Side-chain replacements in a minibinder for a PilZ domain-containing protein

The target was a PilZ domain-containing protein from Desulfuromonadia.

Target sequence: MTTRVVRGQERKSRRLKARFGVEDLSRIAFLGNASVAGAWVITGQPERVGTLLRLCIYLPDGEEVLVRGRVQWAKKIPPNLIRLSKNAGMGIKFTRFESGLSLFSDYLATLRF

Starting binder sequence: NLEKKAAKILEKIYEATGDKYDRSAPGDMVALYVANENPDSKELQKLVEEYLDTFFKLEALAQ

A model of the two together, with the target as the first chain:
Amino acid sequence: MTTRVVRGQERKSRRLKARFGVEDLSRIAFLGNASVAGAWVITGQPERVGTLLRLCIYLPDGEEVLVRGRVQWAKKIPPNLIRLSKNAGMGIKFTRFESGLSLFSDYLATLRF
Amino acid sequence: NLEKKAAKILEKIYEATGDKYDRSAPGDMVALYVANENPDSKELQKLVEEYLDTFFKLEALAQ
Repeated sequence: MTTRVVRGQERKSRRLKARFGVEDLSRIAFLGNASVAGAWVITGQPERVGTLLRLCIYLPDGEEVLVRGRVQWAKKIPPNLIRLSKNAGMGIKFTRFESGLSLFSDYLATLRF
Repeated sequence: NLEKKAAKILEKIYEATGDKYDRSAPGDMVALYVANENPDSKELQKLVEEYLDTFFKLEALAQ
């Protein structure tokens, strides 16, 4: 049944709005695949590998998750190639949840089966 | 309706950026780039926030 399964791009790829930065949360991004250990942060202007940053993740119900993480990989796609930008961004390994870990864990559990 | 709202906001974004951005690209990615490339523009930040709020509501309805 297509409505339960693969419309699964809807189930697997529900992106969340996020904000990030080194010292503030001024930069907007989307959150792609995620776990409690890390996430893909979709942005055309990723930080450099090794950068420690803060991330605020906005859950669908309006609750917020604040987490620190380190950039593990980065792929920058310039504005003139926006059509390719779905692969852009950075992989973040989370180092410390400042708040909202249980909220995030509960949300992630709703995405699995 | 939300589709018309989203389209109107995106058109304002294209106009406010001087048609710099590719109209054939996905609107959500355009909004993301616009916000991050124009951090000092209160106008563009507000337009992007409104667009993305509308866009994610449309995505939720499409489940």

Every structure and every effect on binding described here came from computation, not experiment.

The first candidate changed L to V at position 32 and F to L at position 55. In binder helix 2, L32 had packed against the target's I28, A29, F30 and I42, while F55 in helix 3 only grazed target R15. The pair was predicted to be very damaging, and no reliable bound structure emerged. Valine may have been too short for this largely nonpolar strand surface, though neither replacement was tried alone.

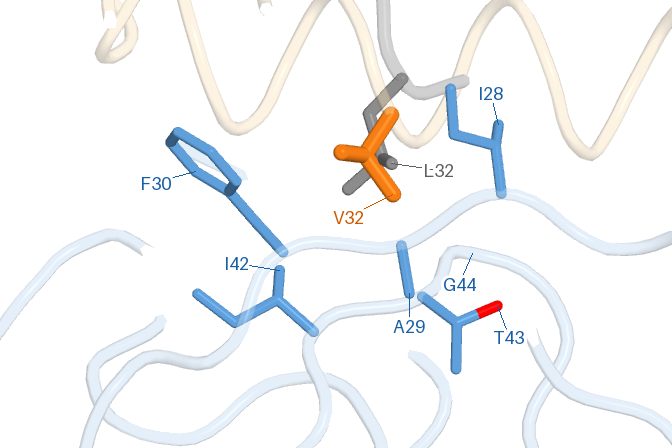
L to V at position 32 near target I28, A29, F30 and I42, with the old side chain gray, the new one orange and target residues blue. Only one of the repeated predictions is pictured each time, with dashes for its possible hydrogen bonds; the description keeps to bonds found in a majority of the models.

The second candidate changed E to Q at position 49, in helix 3, where glutamate had formed salt bridges with target K17 and R19. It ranked lower than the starting design. Glutamine offered a hydrogen bond to R19, and binder D53 paired with K17, but this apparently did not make up for the lost charge.

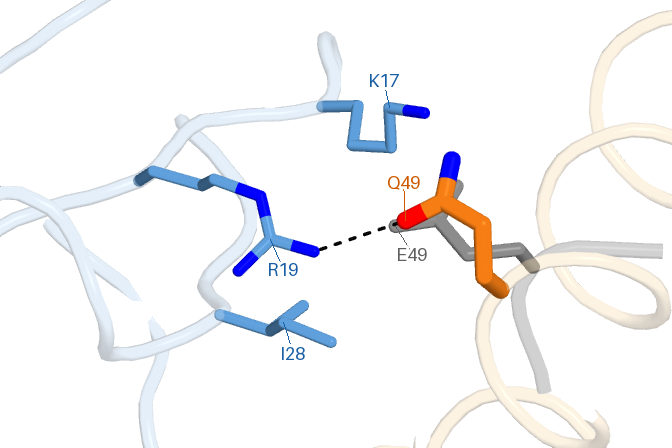
E to Q at position 49, with target K17, R19 and I28.

Next came D to L at position 22 and F to I at position 56. The binder's loop residue D22 had made a salt bridge with target R83, and F56 in helix 3 had lain against target R15 and F30. This candidate came out behind in the prediction, with its placement uncertain. Leucine could not have kept the salt bridge, but the loss could not be assigned to either replacement.

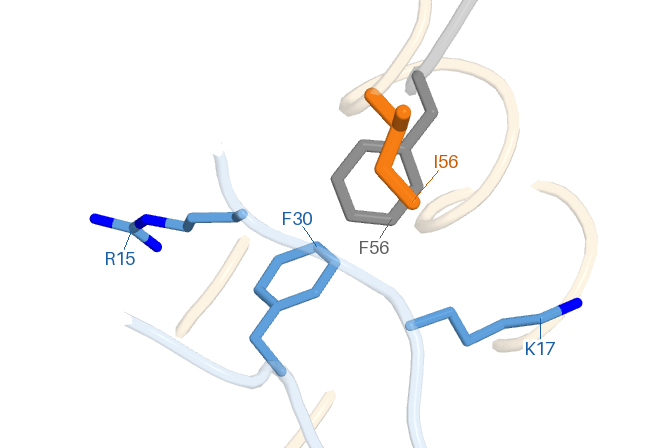
F to I at position 56, with target R15, K17 and F30.

The fourth candidate combined A to T at position 25, a loop site touching target I82, with F to M at position 56, removing the ring beside target R15 and F30. By the model, it was much less likely to bind. No dependable arrangement was found, leaving the cause open.

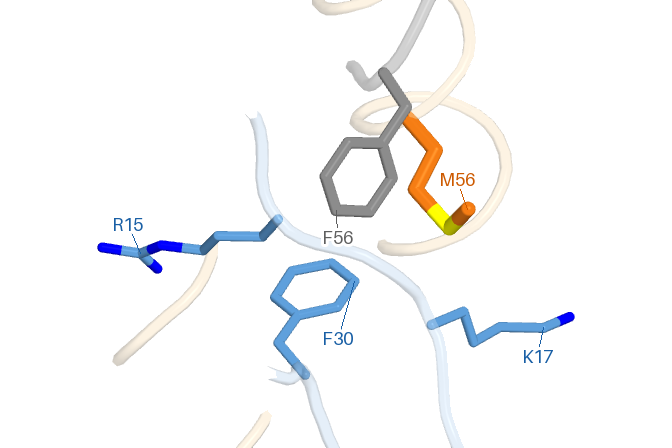
F to M at position 56, with target R15, K17 and F30.

The same residues, with the same contacts, were then changed from A to E at position 25 and F to Y at position 56. The prediction put this pair far behind the starting design and gave no trustworthy complex. A charge beside the target's nonpolar I82 may have been costly, as may the added hydroxyl at 56.

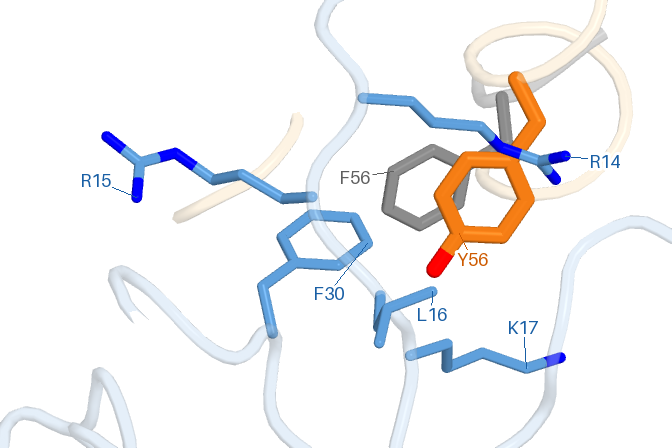
F to Y at position 56, with target R15, L16, K17 and F30.

The sixth candidate changed only L to Y at position 32, over target I28, A29, F30 and I42. This was predicted to be very harmful, and the model could not place the binder with confidence. A broad, rigid ring was probably a poor fit for the space leucine had filled.

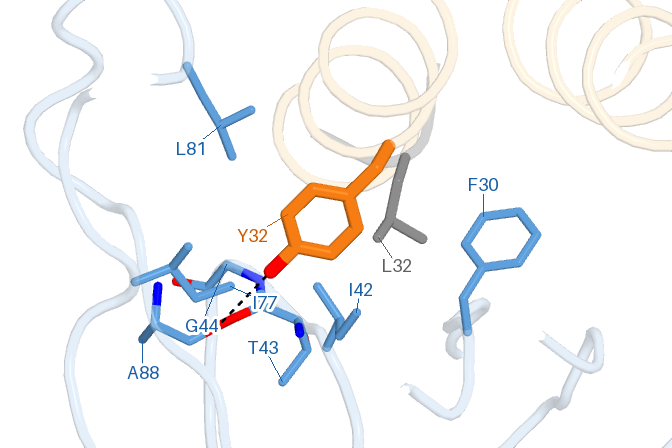
L to Y at position 32, with target F30, I42, T43 and G44.

E to D at position 37 shortened a helix 2 side chain that had rested on target P79. It ranked below the starting design. Aspartate hydrogen-bonded to target Q45 instead, and the binder's M29, V30 and Y33 lost contact with target S85, I82 and I77, respectively. The longer side chain may have helped seat the helix against that target loop.

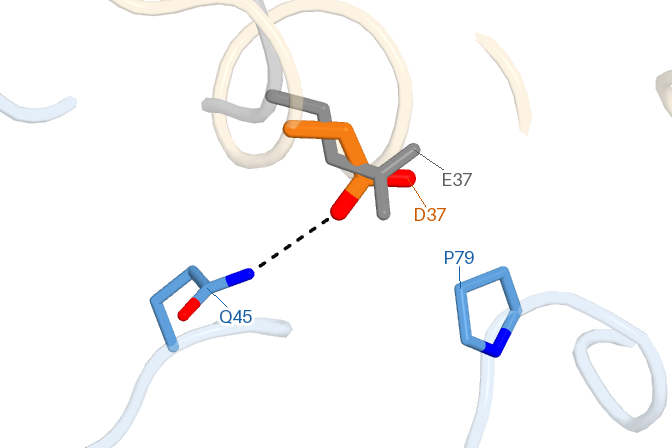
E to D at position 37, with target Q45 and P79.

The eighth candidate changed L to M at position 52, where helix 3 had met target F30. By the model, it was less likely to bind. Methionine reached target I28 as well as F30, and binder N36 gained hydrogen bonds to target T43 and G44, so the contacts did not explain the decline.

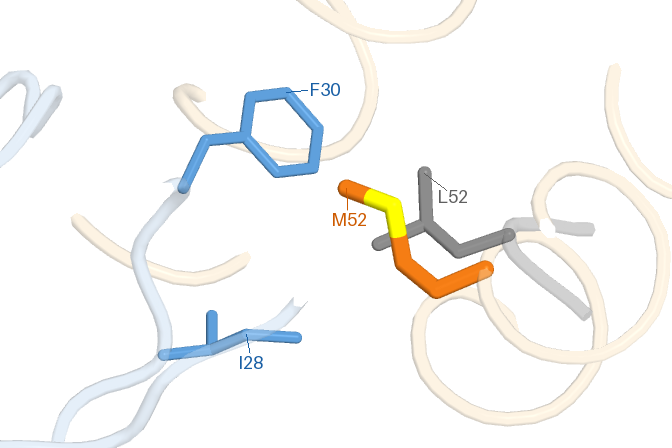
L to M at position 52, with target I28 and F30.

P to V at position 26 altered a loop residue with no lasting target contact. The replacement was predicted to be harmful. Valine made no lasting contact either, while binder A25 and V30 both lost touch with target I82. Proline's rigidity may have held those neighbors in place.

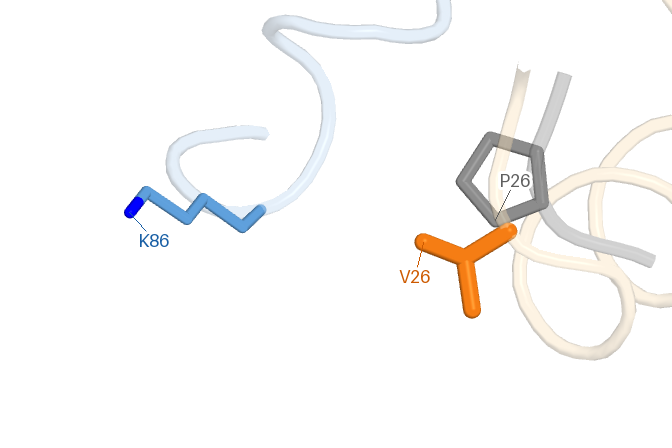
P to V at position 26, with target K86.

The tenth candidate, also built on the starting design, changed L to M at position 32, again over target I28, A29, F30 and I42. It was predicted to be advantageous and became the best design so far. Methionine kept I28, A29 and F30 and touched T43 in place of I42, while binder N36 and L52 also settled against I28. A long, flexible chain plausibly followed this surface better than branched leucine and valine or bulky tyrosine.

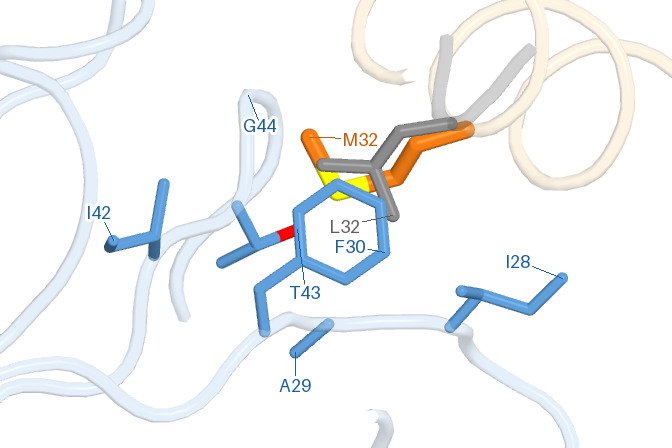
L to M at position 32, with target I28, A29, F30, I42 and T43.

With M32 carried forward, the next candidate changed D to N at positions 22 and 53. D22 had paired with target R83, whereas D53 in helix 3 had no persistent partner. It ranked far below the best design so far, without a credible bound structure. Removing negative charge opposite a basic surface was a likely cause, although the two sites were not separated.

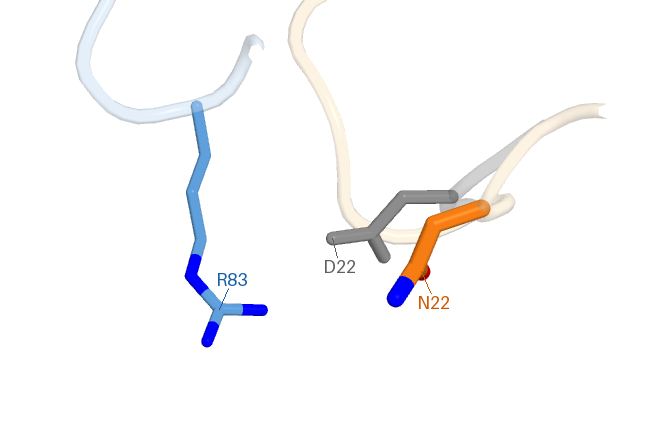
D to N at position 22, with target R83.

The twelfth candidate made L to M at position 52 in the M32 design, where leucine had touched target I28 and F30. The model rated it much less likely to bind and settled on no reliable placement, so there were no contacts to show why.

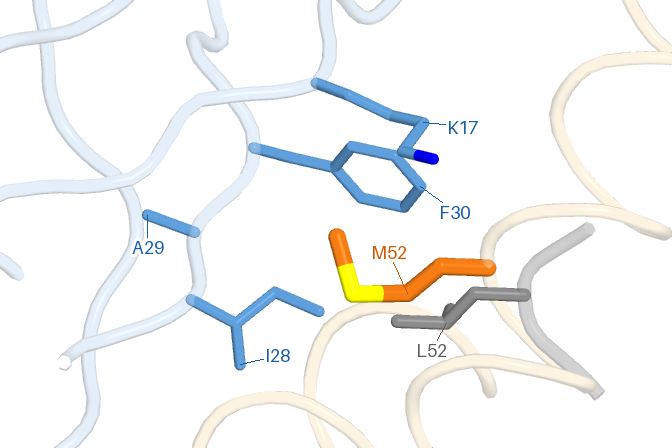
L to M at position 52, with target K17, I28, A29 and F30.

L to D at position 52 was then paired with D to R at position 53, replacing the leucine on target I28 and F30 and its unpartnered neighbor. The combination was predicted to be severely damaging, and the complex was poorly defined. Aspartate would have brought a charge to a nonpolar patch, and arginine may have repelled target K17.

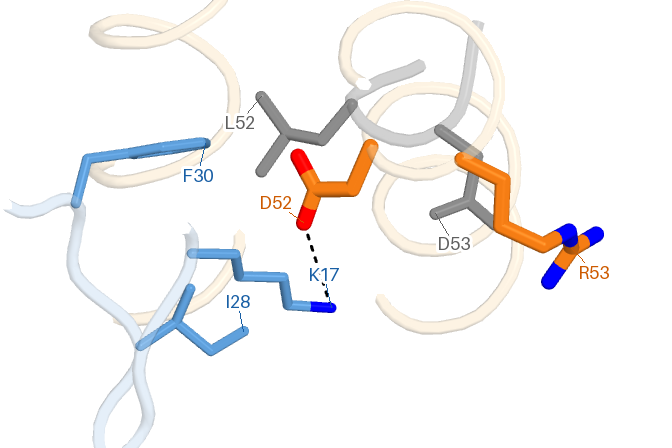
L to D at position 52 and D to R at position 53, with target K17, I28 and F30.

The fourteenth candidate joined L to M at position 52 with F to I at position 56. In the M32 design, L52 had touched target I28 and F30, and F56 only F30. The pair came out far ahead in the prediction and became the best design so far. M52 spread across target K17, I28, A29 and F30, I56 packed against R15, L16, K17 and F30, and binder D53 gained a salt bridge with K17. Some packing was lost, including that of binder M32 on target I28.

Since M52 alone had ranked far lower in this background, adding I56 made the difference. Removing the ring may have let helix 3 lie closer to the strands and given methionine room. I56 was never tried alone, however, and had ranked lower alongside L22, so the evidence supported the combination.

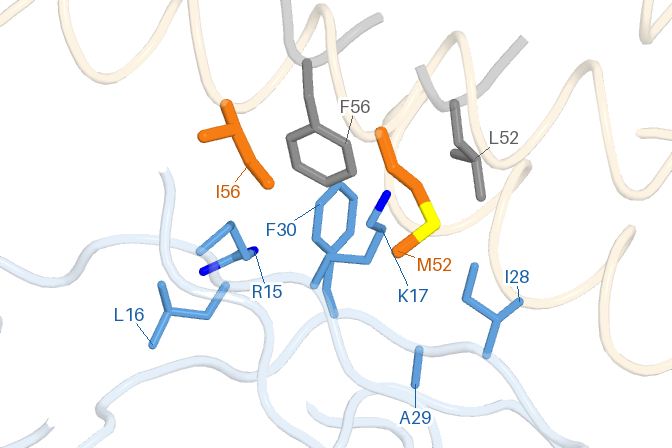
L to M at position 52 and F to I at position 56, with target R15, L16, K17, I28, A29 and F30.

Keeping M32, M52 and I56, the next candidate changed D to S at position 28 and Y to D at position 33, both in helix 2. D28 had paired with target R15 and touched F30. Y33 had packed against target G44, I77, P79, I82 and S85 and hydrogen-bonded to the I77 backbone. This candidate ranked far lower. Serine kept only F30, aspartate found no stable partner, and the binder shifted, breaking the bridge from its D22 to target R83. Losing both a charge pair and an aromatic anchor probably unseated it.

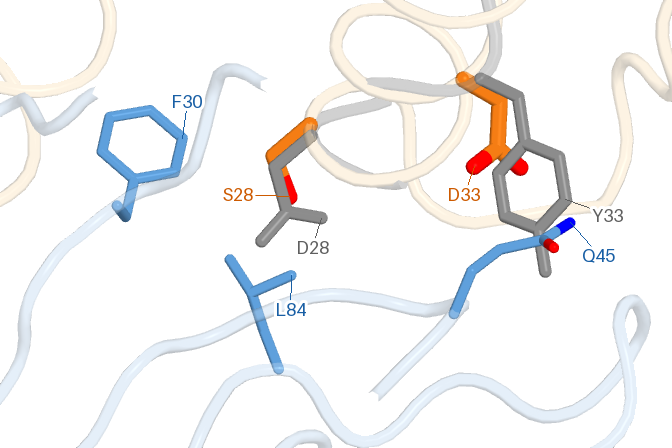
Y to D at position 33 and D to S at position 28, with the old binder laid onto the new pose, near target F30, Q45 and L84.

The sixteenth candidate changed E to K at position 37, where glutamate had leaned on target P79. It fell far behind the best design so far in the prediction. Lysine made no lasting contact, and binder Y33 lost target I77 and S85. As with aspartate here, the contact with P79 vanished and the tyrosine loosened, and a positive charge may also have suited this basic target poorly.

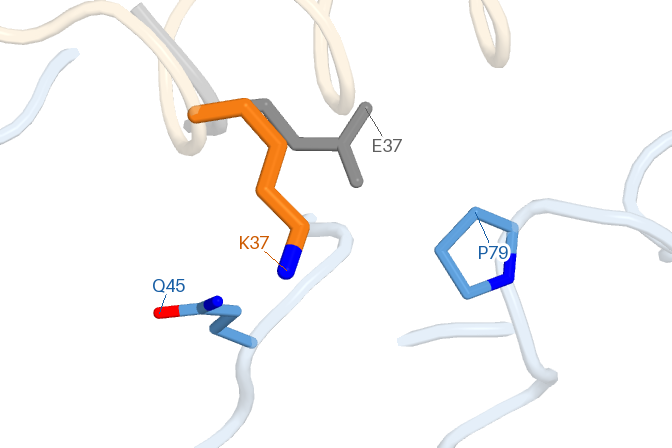
E to K at position 37, with target Q45 and P79.

The best design overall was the fourteenth candidate, carrying M32, M52 and I56. It had a confidently modelled interface and was predicted to be much more likely to bind than the starting design.

Final binder sequence: NLEKKAAKILEKIYEATGDKYDRSAPGDMVAMYVANENPDSKELQKLVEEYMDTFIKLEALAQ

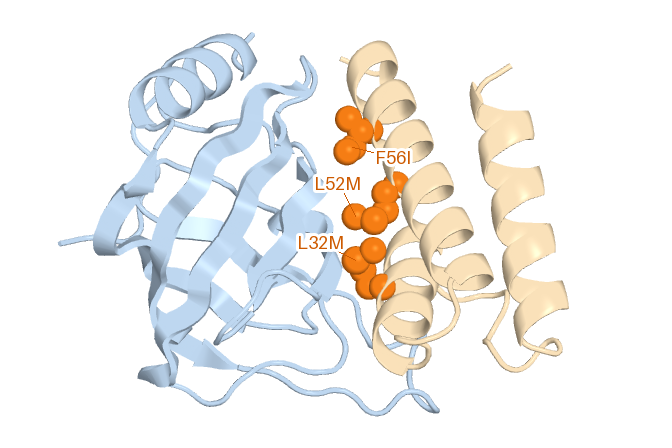
The final complex, with the target pale blue, the binder pale orange and the side chains that differ from the start as orange spheres.

For this target, the predictions favored nonpolar side chains over the strand surface around its I28, A29, F30 and I42: methionine at binder position 32, and methionine at 52 together with isoleucine at 56. The target's loop from I77 to S85 was held by binder Y33, supported by A25, M29, V30 and E37, with P26 probably shaping the binder's loop. Acidic binder residues met the target's basic ones, with D22 at R83, D28 at R15, E49 at K17 and R19, and D53 at K17.

The predictions argued against tyrosine at 32, methionine at 52 while F56 remained, neutralizing E49, shortening or reversing the charge of E37, and replacing P26 with valine. Valine at 32, aspartate at 33 or 52, larger residues at 25 and loss of the acids at 22, 28 or 53 also appeared only in lower-ranked candidates, but always beside another replacement, so those cautions were less certain.